Side-chain edits in a minibinder against phage P2 gpV

The target was gpV, the baseplate assembly protein of phage P2, in a sequence that may represent only one domain. The site examined comprised strand residues together with neighbouring loops.

Target sequence: MIDKGMVSTISADGKTATVVPAFDGSSVTFPLVVPFFLAGSLTVKMPVVYATFPDNTGVILARMDGEWNRELFGDLTIKGTATVGDIKTGSVQSYNTHTHSGVQSGESSTGTPE

Starting binder, a helical design of 94 residues: SNYRNFSDEEAEEIVREFGQQAIEQAVADAEENPDEGSPEILLDIRMLASQAAALAKNYGPKVADKYIKYVKKQFKKFPKLFERFLKLLERRLQ

Folding the sequences together gives this model.
């Protein structure tokens, strides 16, 4: 079953959440899985789409509030290379202007060693 | 053996685990803008009424009463919002 509702509770580790169904404001779902791409992005009252299965498991599929801030929650590890236009950090205003040695993502990890 | 027997401590823990996040959000929203006609406040009150009704259905009236008392305590500064919560809860239980 797929349905709409509002987030009711979020577990302490953020890995599950319960939902008040849009069609039954007098009930709350069992704990539903919060998938990794929604980790840290849910709040109480958040409108969501969720799915439930006959074995009493379920998952939150999406936020319905129309906002996506395009933020990654947690650390990022890239085992290959990344190609980016620019990088800004708290200590580095712009990666493209930070180093003169020609360091750029994708090709620039010291292509000419000193 | 007649009923599910939650101790007072068990009932209070169920209420806190189930309702603490939503109640804290509702109090924070009310402190920022206590306009009871605000869409944000209305959603908060509906969420609390839904949680209370679900507790009554799933855990019985003792746990629901503890939830209601907890909401009352947290909404001391906003008695009109607590009254609205009670009215909405009454409708959901009918």
């Amino acid at each position: 079953m797929i349905d709409k509702g509002m987030v009711s509770t979020i577990s302490a580790d953020g890995k599950t959440a319960t939902v008040v169904p849009a069609f039954d404001g007098s009930s709350v779902t069992f704990p539903l899985v919060v998938p990794f791409f929604l980790a840290g992005s849910l709040t109480v009252k958040m409108p969501v789409v969720y799915a439930t299965f006959p074995d009493n498991t379920g998952v939150i599929l999406a936020r319905m509030d129309g906002e996506w801030n395009r933020e990654l929650f947690g650390d990022l590890t890239i085992k290959g290379t990344a190609t980016v236009g620019d990088i800004k950090t708290g200590s580095v205003q712009s990666y493209n202007t930070h180093t003169h040695s020609g360091v750029q993502s994708g090709e620039s990890s010291t292509g000419t060693p000193e | 053996s007649n009923y599910r027997n939650f101790s007072d401590e068990e009932a209070e823990e169920i209420v806190r685990e189930f309702g603490q996040q939503a109640i804290e959000q509702a109090v924070a929203d009310a402190e920022e803008n206590p306009d009871e006609g605000s869409p944000e406040i209305l959603l908060d009150i509906r969420m609390l009424a839904s949680q209370a009704a679900a507790l009554a259905k799933n855990y019985g009236p003792k746990v629901a009463d503890k939830y209601i008392k907890y909401v009352k305590k947290q909404f001391k500064k906003f008695p009109k919002l607590f009254e609205r919560f009670l009215k909405l809860l009454e409708r959901r239980l009918q």

On the target, the strands contributed Met6 to Ile10, Thr18, Val20, Pro21 and Lys45, and the loops Ala22 to Phe30 and Val44. All structures and binding effects described here were computed, and however plausible, none was measured. Each variant was made from, and compared with, the best design so far, termed the baseline.

The first variant combined Met47→Leu and Ser50→Asn in binder helix 2. Neither original residue had assignable contacts, because the starting design could not be placed reliably on the target. The pair was predicted to be damaging. Its placement was equally uncertain, leaving no structural explanation.

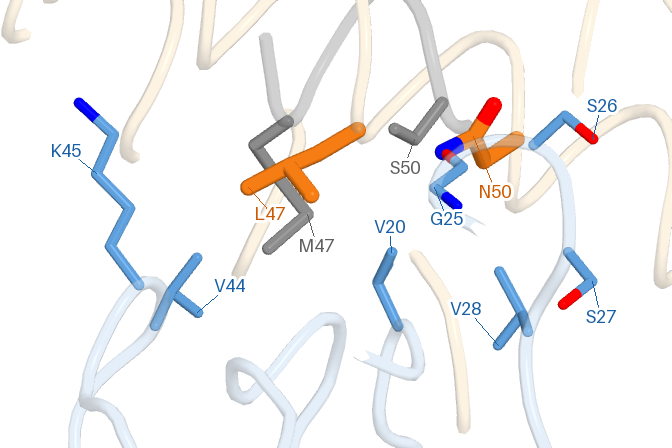
Met47→Leu and Ser50→Asn near target Val20, Gly25 to Val28, Val44 and Lys45, with old side chains in gray, new ones in orange and target residues in blue. Each close-up shows one of several predicted models, with close polar atoms joined by dashes; the text counts only contacts that most of the models share.

Phe18→Leu in helix 1 was paired with Lys57→Glu in helix 2, again at positions without known partners. Predicted binding was reduced. No dependable binding mode emerged, and the loss of the ring could not be separated from the charge reversal.

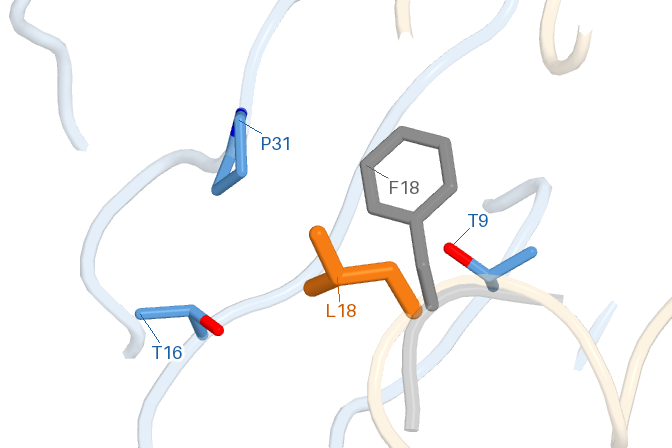
Phe18→Leu near target Thr9, Thr16 and Pro31, with the old binder superposed on the new pose.

Gln51→Ser shortened a polar helix 2 residue whose contacts were likewise undefined. The variant underperformed in silico. Its position on the target remained unresolved, and the starting design stayed the baseline.

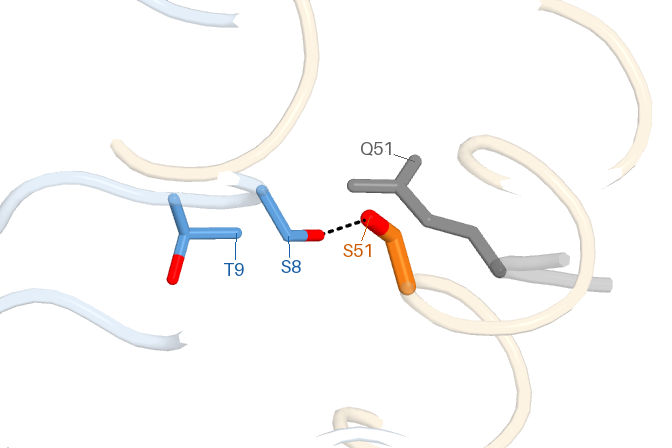
Gln51→Ser beside target Ser8 and Thr9.

Ala54→Ser added a hydroxyl to another helix 2 residue with no established partner. This edit was predicted to be advantageous and was carried forward. The binder now adopted a credible pose, with Ser54 against target Val28. A small polar group may have suited the exposed backbone of this loop, although no hydrogen bond from it was yet evident.

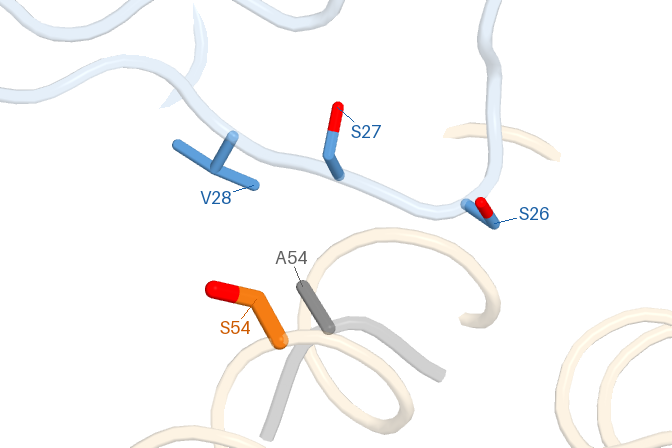
Ala54→Ser beside target Ser26, Ser27 and Val28.

Asp44→Glu lengthened a helix 2 side chain that lay against target Lys45 and formed a salt bridge with it. Predicted binding was greatly reduced, and the pose became unreliable. Since the charge was conserved, the interaction probably depended on the shorter reach of aspartate.

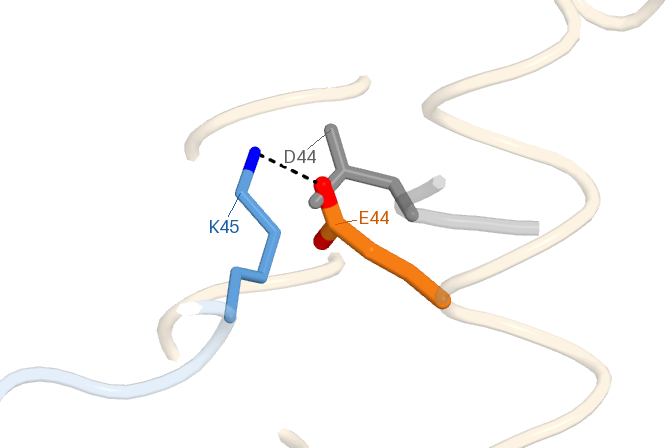
Asp44→Glu and target Lys45.

Ala53→Val enlarged a helix 2 residue that only grazed target Ser26. The variant was predicted to bind more tightly and became the baseline. Val53 packed against target Ser27, as did binder Ser50. Binder Gln25 gained contact with target Lys45 and binder Leu43 with target Met6, while binder Arg92 left target Gly25. The added methyl groups may have filled a gap beside the loop and settled the helix.

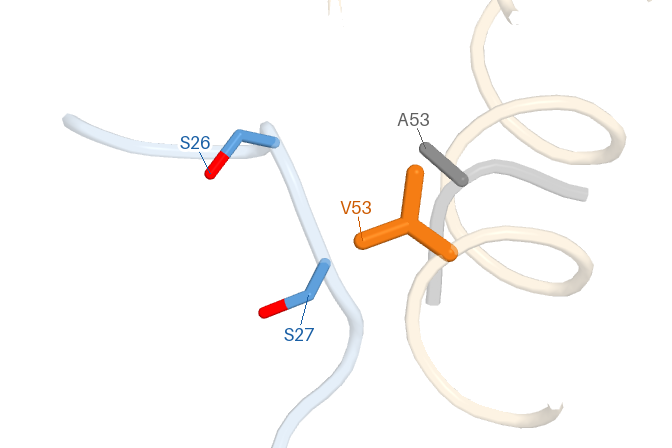
Ala53→Val beside target Ser26 and Ser27.

In this baseline, Ser54 hydrogen-bonded to the backbone of target Val28, and Ser54→Asn exchanged its hydroxyl for an amide. The edit was predicted to be severely damaging. No reliable pose remained, which suggested that the position had room for a hydroxyl but not for a larger polar group.

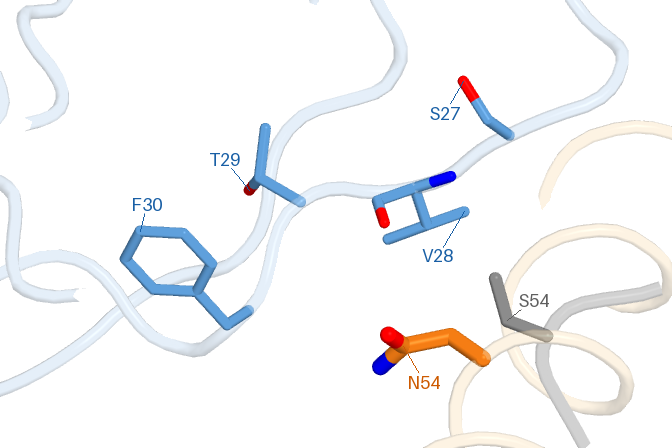
Ser54→Asn beside target Ser27 to Phe30.

Phe18→Asp was combined with Gln51→Ala. Phe18 had rested on target Val28 and made a backbone hydrogen bond with Thr9, while Gln51 had bonded to target Thr9 and to the side chain and backbone of Ser8. The variant underperformed badly in silico and could not be positioned with confidence. Either the charge replacing the ring or the loss of the amide could have been responsible.

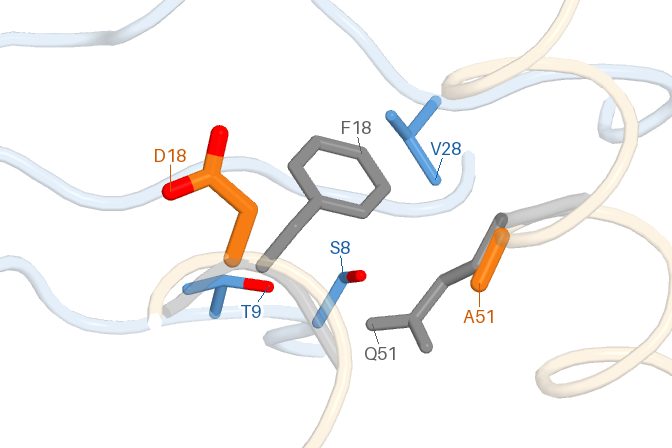
Phe18→Asp and Gln51→Ala near target Ser8, Thr9 and Val28, with the variant superposed on the earlier pose.

Glu17→Asp and Ala22→Glu altered two peripheral residues of helix 1, the former just reaching target Thr9 and the latter Ser8 and Val44. Much weaker binding was predicted, with no settled pose. A carboxylate near target Val44 may have been unfavorable, but the two edits were not separated.

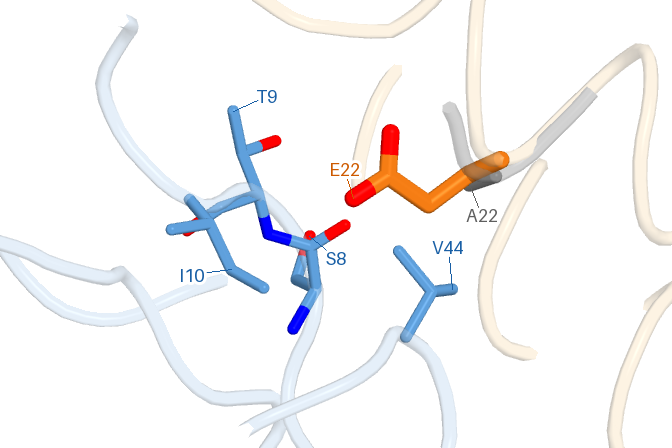
Ala22→Glu near target Ser8 to Ile10 and Val44, with the variant superposed on the earlier pose.

Leu43→Trp and Arg46→Tyr placed two aromatic rings on helix 2. Leu43 had packed against target Met6, whereas Arg46 had only skimmed target Pro21 and Ala22. Predicted binding was sharply reduced. Trp43 still met Met6, and Tyr46 lay on target Val20 and Gly25, bonding to the backbone of the latter. However, binder Phe18 lost its hydrogen bond to target Thr9, and binder Arg92 its contact with target Ser26. The combined bulk may have shifted the binder at a cost that outweighed the local gains.

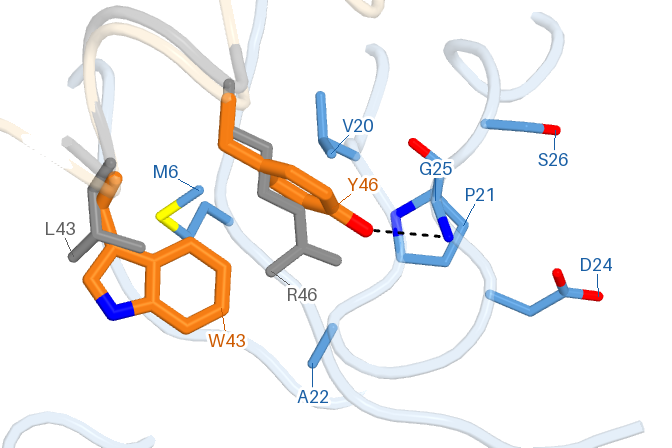
Leu43→Trp and Arg46→Tyr near target Met6, Val20 to Ala22 and Asp24 to Ser26.

Phe18→Gln and Val53→Pro replaced the residues packing on target Val28 and Ser27, respectively. This variant was predicted to bind more weakly. Gln18 kept the backbone bond to target Thr9 but not the Val28 contact, and Pro53 merely brushed target Ser26. Binder Gln51 lost a bond to target Ser8, although binder Arg92 regained target Gly25. Reduced packing or distortion of helix 2 by proline could account for the result.

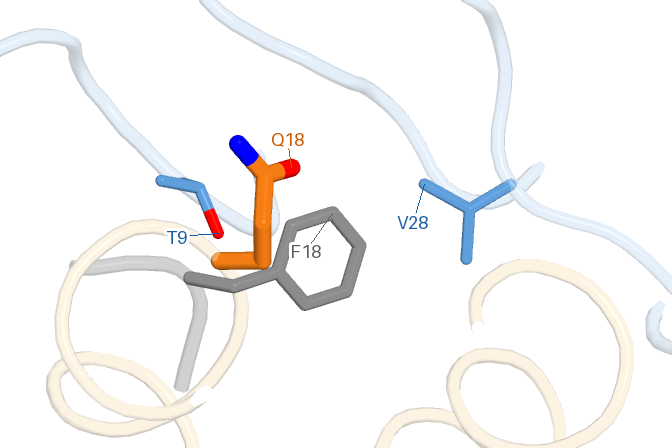
Phe18→Gln near target Thr9 and Val28.

Ala22→Trp was made with Lys57→Gln. Both original residues had marginal contacts, Ala22 with target Ser8 and Val44, and Lys57 with target Ser27. The pair was predicted to be highly damaging, and no trustworthy pose was found. The indole was possibly too large for its position, although removing the lysine charge may also have mattered.

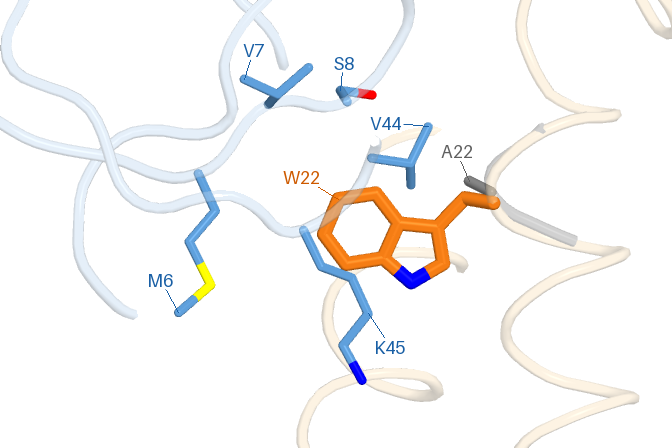
Ala22→Trp near target Met6 to Ser8, Val44 and Lys45.

Asp29→Arg in helix 1 and Glu40→Trp in helix 2 changed two partners of target Lys45, which had engaged Asp29 through a salt bridge and Glu40 through a backbone hydrogen bond. Predicted binding fell steeply and the pose was no longer defined. Removing two acids and adding a positive charge probably made the surroundings hostile to the lysine.

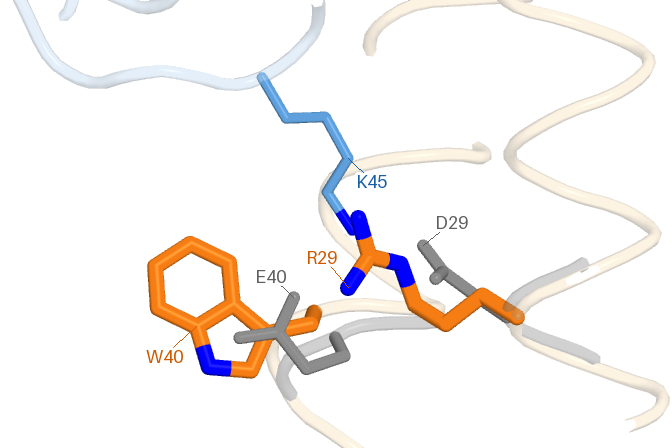
Asp29→Arg and Glu40→Trp around target Lys45, with the variant superposed on the earlier pose.

Ala22→Pro accompanied Asn58→Arg in helix 2. Ala22 had lain at the limit of contact with target Ser8 and Val44, and Asn58 had no consistent partner. The variant outperformed the baseline in silico, and both edits were retained. Pro22 packed against target Thr9, Arg58 bonded to the backbone of target Val28, and binder Arg92 returned to target Gly25. Lost were the hydrogen bonds from binder Phe18 to target Thr9 and binder Gln51 to target Ser8, and the packing of binder Ser50 on target Ser27. The compact ring, the long arginine or both may have compensated.

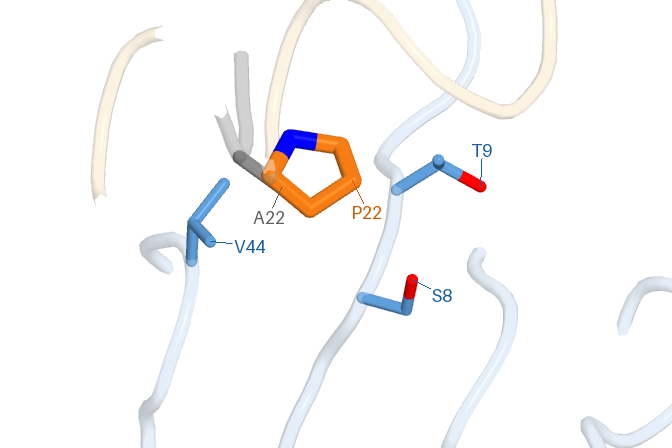
Ala22→Pro near target Ser8, Thr9 and Val44.

Pro22→Leu then replaced the ring resting on target Thr9. Predicted binding was reduced. Leu22 made only glancing contact with target Ser8 and Val44, and binder Gln51 recovered its bond to Ser8 while losing its packing on target Val28. With Arg58 unchanged, the comparison indicated that proline fitted here better than a longer hydrophobic residue.

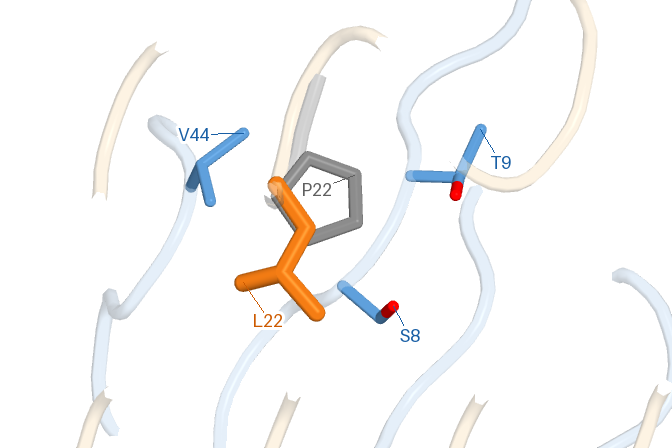
Pro22→Leu near target Ser8, Thr9 and Val44.

Arg46→Tyr was next paired with Ser50→Ala. Arg46 had scarcely reached target Ala22, while Ser50 had packed on target Val20 and bonded to the backbone of Gly25. The combination was predicted to be advantageous and formed the new baseline. Tyr46 covered target Met6, Val20 and Gly25 and hydrogen-bonded to the backbone of Pro21, Ala22 and Gly25. Ala50 lay against target Val20 and Gly25, and binder Ser54 gained contact with target Ser27. Tyrosine offers both a packing surface and a hydroxyl, and alanine may have left it room. Its poor predicted showing alongside Trp43 suggested that any benefit depended on its neighbours.

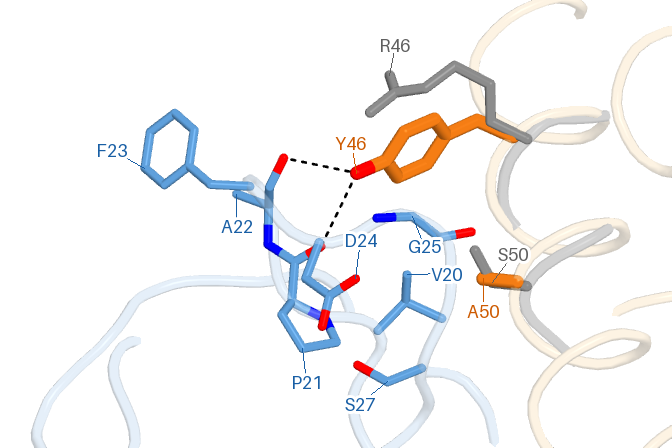
Arg46→Tyr and Ser50→Ala beside target Val20 to Gly25 and Ser27.

Phe18→Ile altered a residue that by now only fringed target Ser8, Thr9 and Thr18. The variant was predicted to bind more weakly. Ile18 kept just a faint contact with Thr9. Such small differences explained little, and the ring may also have supported the binder's own fold.

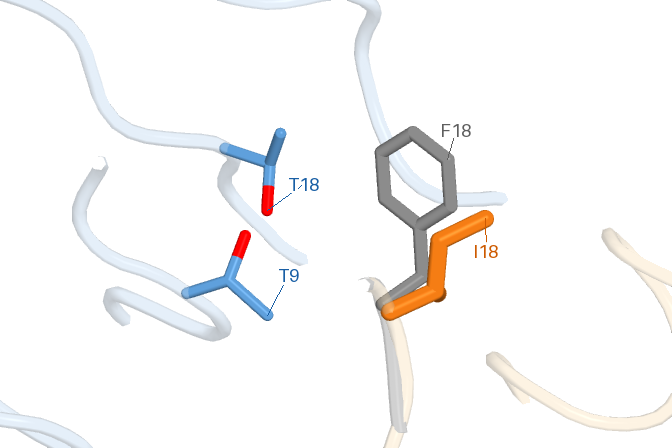
Phe18→Ile near target Thr9 and Thr18.

Leu43→Ile was combined with Arg92→Met in helix 4. Leu43 had packed on target Met6 and Lys45, and Arg92 had lain against target Gly25 and bonded to its backbone. The pair underperformed in silico. Packing persisted at both positions, but methionine could not supply the hydrogen bond, and binder Tyr46 lost its bond to target Ala22. Weaker backbone recognition was a likely cause, though an effect of isoleucine's branching could not be excluded.

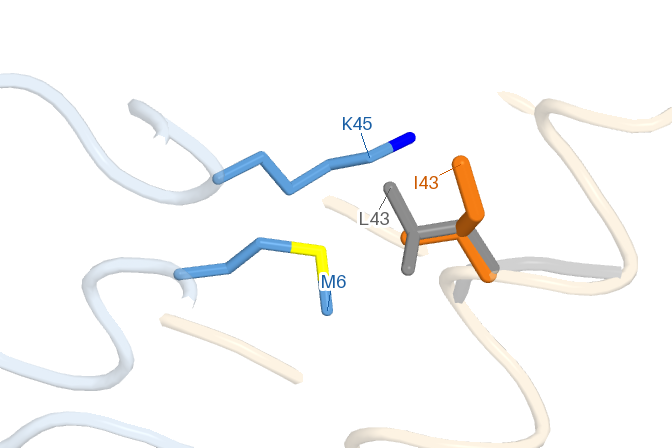
Leu43→Ile beside target Met6 and Lys45.

Asp29→Ile and Ala50→Val replaced a salt-bridge partner of target Lys45 and a small residue lying on target Val20 and Gly25. Predicted binding was greatly reduced. Ile29 hardly reached Lys45, and binder Gln25 also lost its packing there. Val50 contacted target Val20 and Ser27, while binder Tyr46 lost target Val20 and its bond to Pro21. Binder Ser54 regained its bond to target Val28. The missing salt bridge and crowding of the tyrosine were both plausible causes.

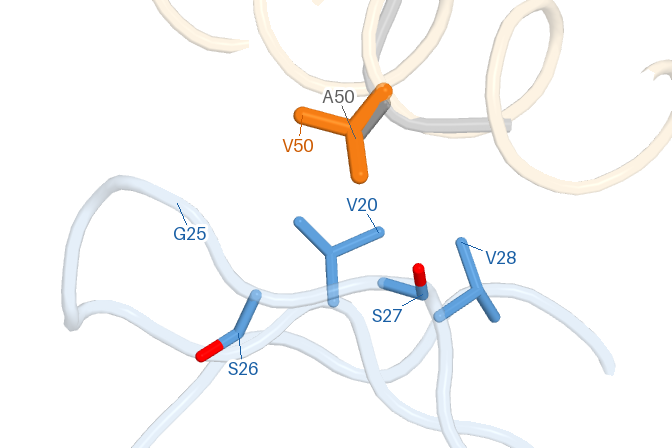
Ala50→Val beside target Val20 and Gly25 to Val28.

The best design overall therefore carried Ala22→Pro, Arg46→Tyr, Ser50→Ala, Ala53→Val, Ala54→Ser and Asn58→Arg. It far outperformed the starting design in silico, and its interface was predicted with confidence.

Final sequence: SNYRNFSDEEAEEIVREFGQQPIEQAVADAEENPDEGSPEILLDIYMLAAQAVSLAKRYGPKVADKYIKYVKKQFKKFPKLFERFLKLLERRLQ

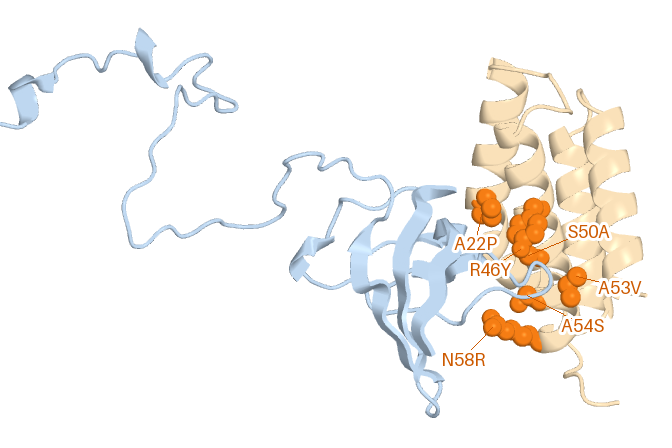
The final complex, with the target in pale blue, the binder in pale orange and side chains differing from the start as orange spheres.

Taken together, the predictions favored an interface carried by binder helix 2, with support from helices 1 and 4. Target Lys45 was best served by the short acids Asp29 and Asp44, with Gln25 and the backbone of Glu40 nearby. The hydrophobic patch at target Met6 and Val20 suited Leu43, Met47 and Tyr46, with a small Ala50 alongside. Exposed target backbone called for hydrogen-bond donors: Tyr46 at Pro21, Ala22 and Gly25, Arg92 at Gly25, and Arg58 at Val28. Compact Val53 and Ser54 fitted against target Ser26 to Val28, while the amides of binder Gln51 and Gln21 bonded to target Ser8 and Ile10, respectively.

The predictions also favored keeping binder Phe18 and Pro22, and argued against lengthening Asp44 or enlarging Ser54. Less certainly, because the edits came in pairs, they disfavored removing the acid at binder position 29 or the donors at 51 and 92, adding bulk at 43 or 50, placing proline at 53, and introducing a large or charged side chain at 22.